# Reading a minibinder's interface with Barstar

The target is Barstar, the barnase inhibitor: MMKPLHSEIDAWARSFTGKLDYLDFASSRLSLPDWLAVARLFRPSFVEVSGCVLWDRVYEPKNFQAWYTELDGAATAIESVLNRARLWQFIDIDGEEDEKAINALAGDIAFFWRKSLEADFPEKEFEVSIIDIGDGPEVGFIVRRPQEYSPHVSP

We start from this 88-residue minibinder: SETLEEIVARQKRNVEAAIKALEKIAGEKFYENEEEIEEIFDDFLEAVAFEKMTLKKARRKLGKGIRKILIKIGKEGQLDRVLVKLED

This is the structural model for those sequences.
Amino acid sequence: MMKPLHSEIDAWARSFTGKLDYLDFASSRLSLPDWLAVARLFRPSFVEVSGCVLWDRVYEPKNFQAWYTELDGAATAIESVLNRARLWQFIDIDGEEDEKAINALAGDIAFFWRKSLEADFPEKEFEVSIIDIGDGPEVGFIVRRPQEYSPHVSP
Amino acid sequence: SETLEEIVARQKRNVEAAIKALEKIAGEKFYENEEEIEEIFDDFLEAVAFEKMTLKKARRKLGKGIRKILIKIGKEGQLDRVLVKLED
């Protein structure tokens, strides 16, 4: 869908006599390393550790082990805490337009993450979500684990 | 329906927990950076208490400040340990 991305892109493009667009805007500002860093956010690496699937960026062995111990090895709980890309940490947000734009960006990242996870782990199901606990959008995910049916303890 | 006084009290409790977590992570480097740490948390509480900005913006600014300190001391990988203490 060809939604406007941000008024600053449109304003910049209109300052030229040709028909420029979002790619021209990005090209005028970003170096190759900038492109690679952004691409890595959209299509990251994931690791599987101790039954958890983690965004590789958030895997730090000592921190992981601390959470693993604290959460008694509960993989879904560990994933919920660690698999959080807090966009508001890396992107300045100022005003209503930015609030809307960052949420749209979160949606795109979540879409790419879901497809990436499905491609990397085809036998698993994931829940990829956008979370906002009051600080701004975060993209997160867990592996969906069916609860085992356990109707009762035998008498 | 939460009053400003109730909001400030809750944020103070969250801040106390976050500072304790940060001290645990930073060890001796906590005290080496004590002035900057004190400043970002005091600025946050002041912003909330005097409604200098929305709670959302104030919390976002605090979280970025915490990350900056953690980067400086080589502990950014433990940012989650501090930020979860600030969550309502």

The binder meets the target through helix 3, helix 4 and the loop between them. Helix 3 faces the target's acidic Asp92, Glu99 and Asp135, along with Trp88 and Phe90. The loop and helix 4 face a mixed surface that includes target Arg57, Asn63, Trp67, Glu70, Arg84 and Arg86. All structures and outcomes here come from comparing computed models, not from measurement.

## 1. K56R

Suppose I say the K56R variant and its parent, the starting design, bind about equally: true or false? False; the variant is predicted to bind better.

On binder helix 3, Lys56 rests against target Gly134 and Asp135. Arginine stays against Gly134 and adds salt bridges to target Glu99 and Asp132, probably because its broad, charged tip can span these acids. The variant becomes the parent.

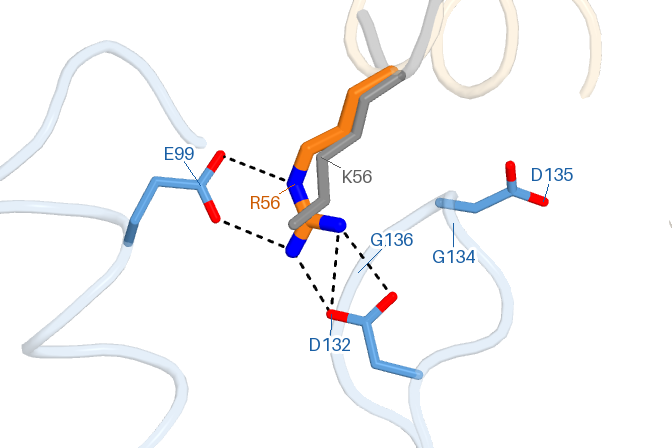
K56R beside target Glu99, Asp132, Gly134 and Asp135, with the old side chain gray, the new one orange and target residues blue. Here and below, any dashes link polar atoms that lie close in one sampled model; the text counts only contacts that most of the models share.

## 2. D80W

Is this a worse binder after D80W? Yes, it is predicted to be far worse.

Binder Asp80, on helix 4, hydrogen-bonds to target Asn63 and Trp67. The variant cannot be placed reliably on the target, so its contacts are unknown. A bulky ring may simply not fit this small polar site. We keep aspartate.

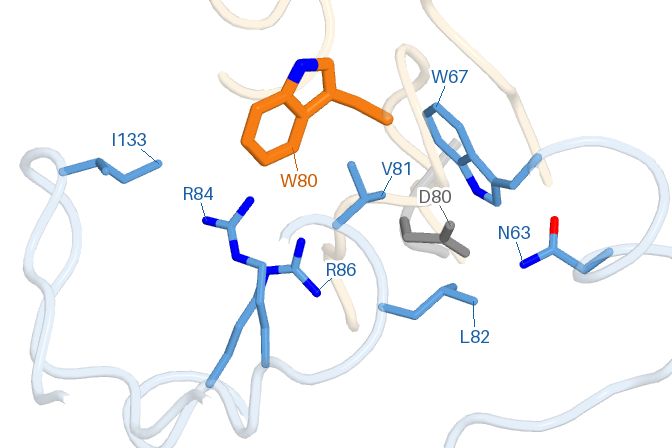
D80W laid onto the parent's pose, near target Asn63, Trp67, Val81 and Arg86.

## 3. K64F

If we introduce K64F, should we expect an improvement? No, expect a decline.

Lys64 on binder helix 3 touches target Gln89 and forms a salt bridge with Asp92. Phenylalanine lies against target Trp88 and Gln89, but that packing apparently cannot repay the lost charge pair. Lysine stays.

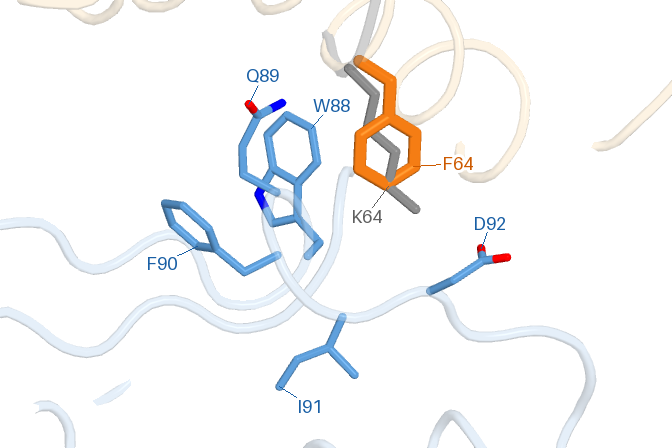
K64F with target Trp88, Gln89 and Asp92.

## 4. N14L

Would swapping the parent for the N14L variant improve our hit? Yes, the prediction is an improvement.

Neither residue makes a lasting target contact from this spot on binder helix 1, so the contacts offer no explanation. Leucine favors helices and might steady the fold, but that is conjecture. We carry N14L forward.

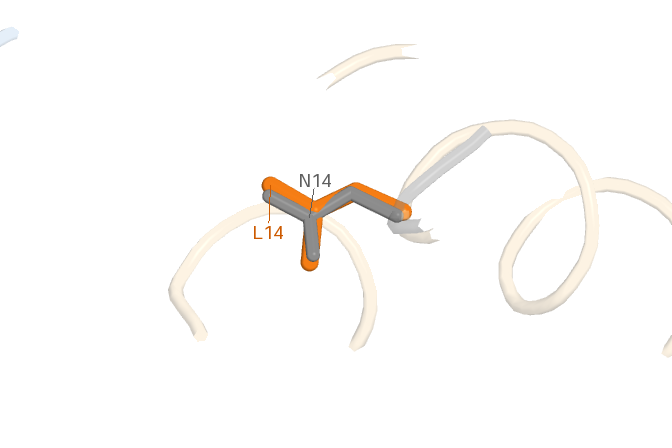
N14L, with no target residue near enough to draw.

## 5. R81Q

So if I introduce R81Q, does binding go down? No, predicted binding holds steady.

Arg81 on binder helix 4 lies against target Asn63 and Trp67 and pairs with Glu70. Glutamine gives up the salt bridge, hydrogen-bonds to Asn63 and still leans on Trp67, suggesting that the charge is replaceable. The parent is unchanged.

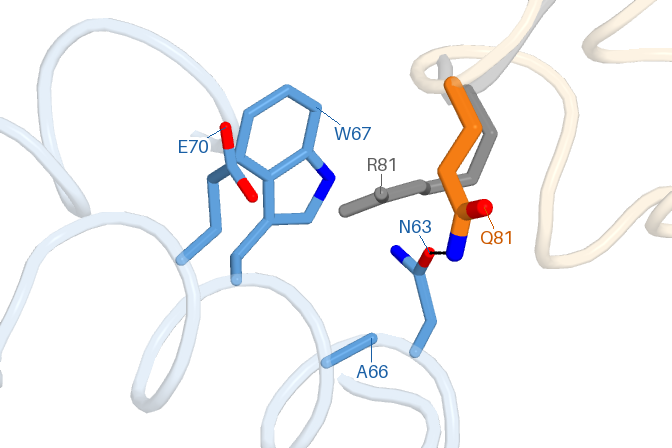
R81Q with target Asn63, Trp67 and Glu70.

## 6. R81T

The R81T variant and the parent bind about equally: true or false? False; the variant is modelled as binding worse.

Threonine hydrogen-bonds to target Asn63 and Trp67, while binder Asp80 trades its bonds to them for a salt bridge with target Arg86. The Glu70 pairing disappears, but glutamine loses that harmlessly. More likely, threonine is too short to pack along Trp67. We retain arginine.

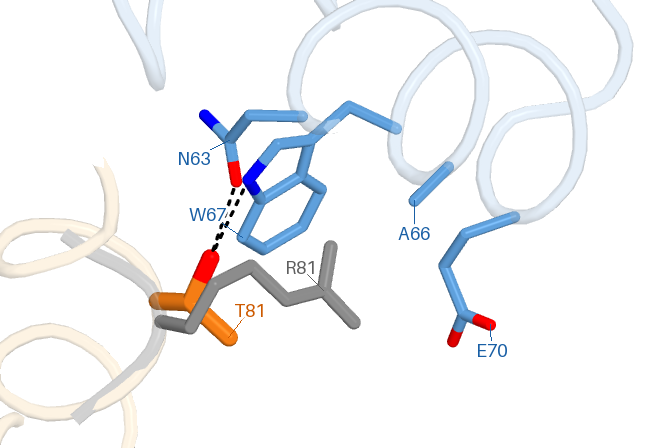
R81T beside target Asn63, Trp67 and Glu70.

## 7. E46D

Does E46D leave us with a worse binder? No, it is predicted to bind about the same.

This substitution shortens an acid on binder helix 2, and neither version consistently reaches the target. We leave it behind.

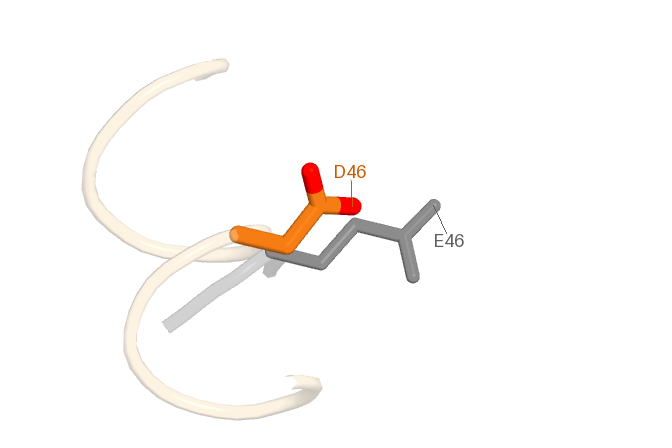
E46D, with no target residue within drawing distance.

## 8. V84E

Should we expect V84E to improve the binder? No, expect a steep decline.

Binder Val84 sits against target Trp67 from helix 4. Glutamate still touches the ring, but presumably pays heavily for bringing a charge into a nonpolar contact. Binder Leu83 gains contact with target Trp88, while binder Asp80 loses its hydrogen bond to target Asn63 and binder Arg81 its packing there. Valine stays.

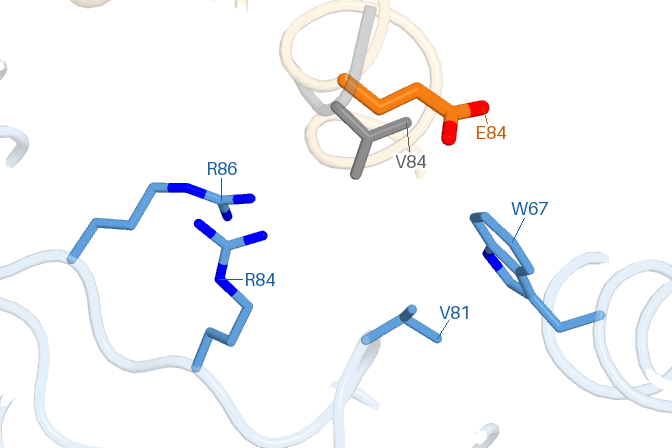
V84E among target Trp67, Val81, Arg84 and Arg86.

## 9. Q78A

Would trading the parent for Q78A improve our hit? No, it is computed to be a lateral move.

In the binder's loop, Gln78 rests on target Asn63. Alanine only grazes it, but the backbone of binder Gly77 gains a hydrogen bond to Asn63, which may compensate. We keep the parent.

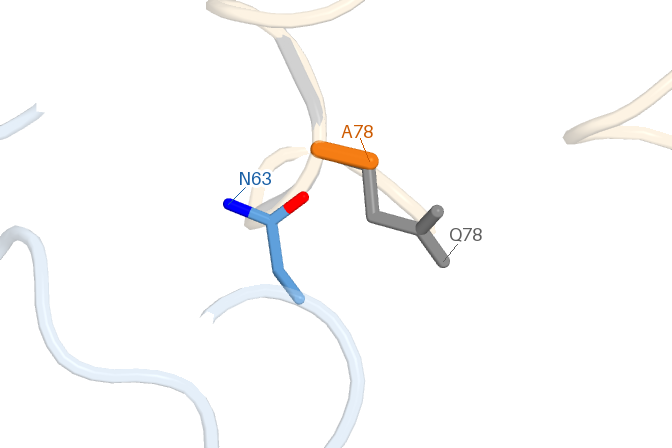
Q78A beside target Asn63.

## 10. E76K

If I introduce E76K, does binding drop? No, it holds about level in the prediction.

Binder Glu76 forms a salt bridge with target Arg57, and lysine puts a like charge there instead. The contacts do not explain this tolerance, though a loop may let the charges ease apart. The substitution is not kept.

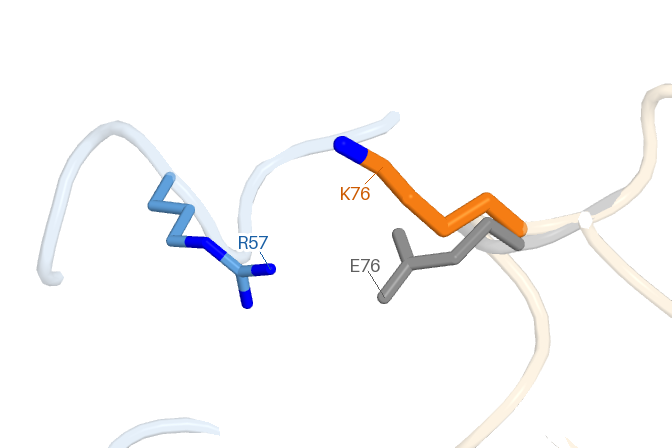
E76K beside target Arg57.

## 11. R59V

True or false: the R59V variant binds about as well as the parent? False; it is predicted to bind far worse.

Arg59 on binder helix 3 both touches target Asp135 and forms a salt bridge with it. Valine keeps only the touch, which suggests that pairing with the acid is what matters. Arginine stays.

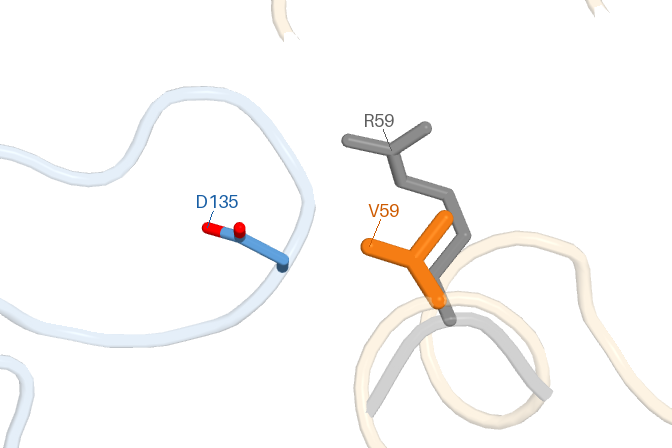
R59V beside target Asp135.

## 12. E87V

Is the binder worse after E87V? Yes, its modelled binding is much worse.

From helix 4, binder Glu87 forms salt bridges with target Arg84 and Arg86 and contacts Ile133, though it sits near the like-charged Glu138. Valine merely brushes Ile133. Losing the bridges probably outweighs both the relief from repulsion and a new contact between binder Leu83 and target Trp88. We keep glutamate.

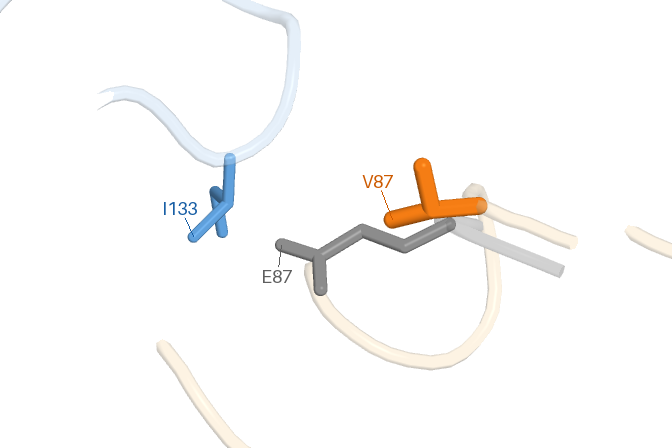
E87V near target Ile133, with the parent laid onto the variant's pose.

## 13. Q78Y

If we make Q78Y, should we expect a better binder? Yes, an improvement is expected.

Tyrosine keeps glutamine's contact with target Asn63 and also reaches target Glu60. Binder Gly77 gains its backbone bond to Asn63, but alanine brings that too without benefit, so the ring's wider contact is the likelier cause. Q78Y joins the parent.

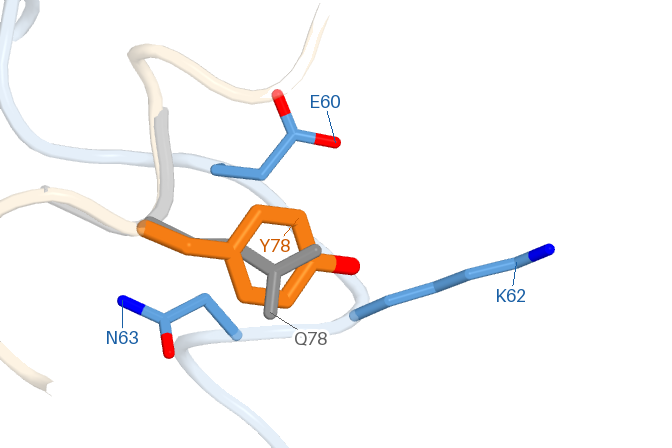
Q78Y with target Glu60, Lys62 and Asn63.

## 14. E28K

Would switching to the E28K variant improve our hit? No, the prediction is a sideways move.

Neither glutamate nor lysine holds a target contact from this position on binder helix 2, which fits the indifference to charge. The parent stands.

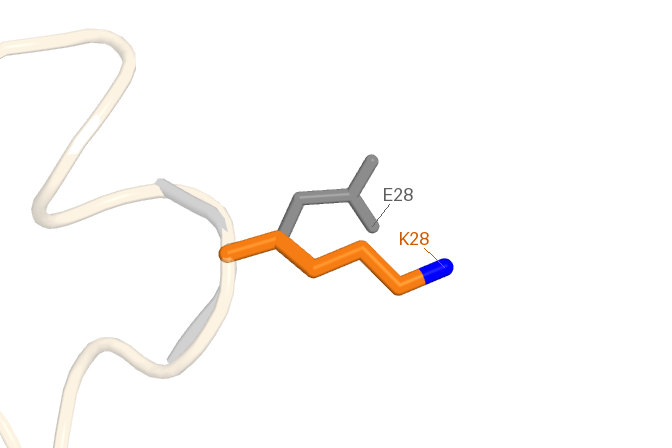
E28K, with no target residue close enough to show.

## 15. R81W

So if I introduce R81W, does binding go down? No, computed binding holds steady.

Tryptophan keeps the hydrogen bond to target Asn63 and spreads over Ala66, Trp67 and Glu70, without the salt bridge. Binder Tyr78 loses touch with target Glu60. Binder Asp80 exchanges its hydrogen bonds for packing against target Trp67 and Val81 and a salt bridge with Arg86. Gains and losses appear to cancel, and arginine stays.

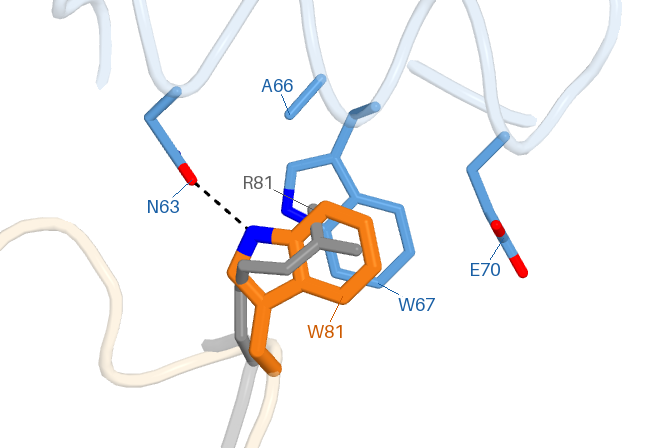
R81W with target Asn63, Ala66, Trp67 and Glu70.

## What does this target want?

The best design carries N14L, K56R and Q78Y, and is predicted to bind far better than the start, with a confidently modelled interface: SETLEEIVARQKRLVEAAIKALEKIAGEKFYENEEEIEEIFDDFLEAVAFEKMTLRKARRKLGKGIRKILIKIGKEGYLDRVLVKLED

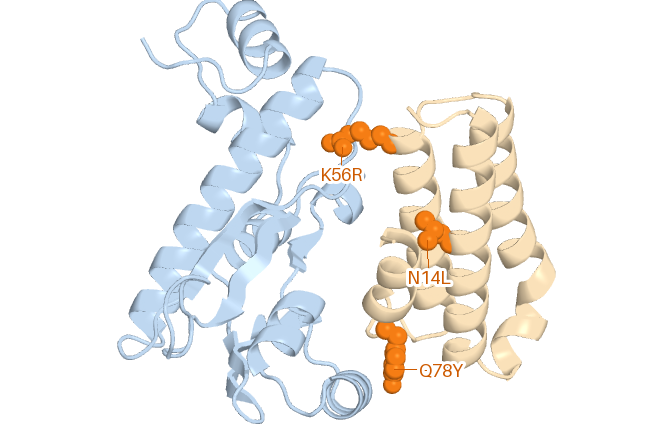
The final complex, with the target pale blue, the binder pale orange and the N14L, K56R and Q78Y side chains as orange spheres.

On binder helix 3, the predictions favor positive side chains facing the target's acids: Arg56 for Glu99 and Asp132, Arg59 for Asp135, and Lys64 for Asp92. Binder Arg60 also pairs with target Glu99, though no step tests it.

On binder helix 4, they favor a small polar Asp80 and a nonpolar Val84 beside target Trp67, and an acidic Glu87 facing target Arg84 and Arg86. Binder position 81 seems to need enough reach to lie along Trp67, which arginine, glutamine and tryptophan all supply. Elsewhere in the binder, tyrosine is preferred at 78 and, for unclear reasons, leucine at 14, while positions 28, 46 and 76 tolerate the substitutions tried.

The predictions argue against phenylalanine at binder position 64 and threonine at 81. Most strongly, they argue against tryptophan's bulk at 80, an acid at 84, and giving up the salt bridges at 59 or 87.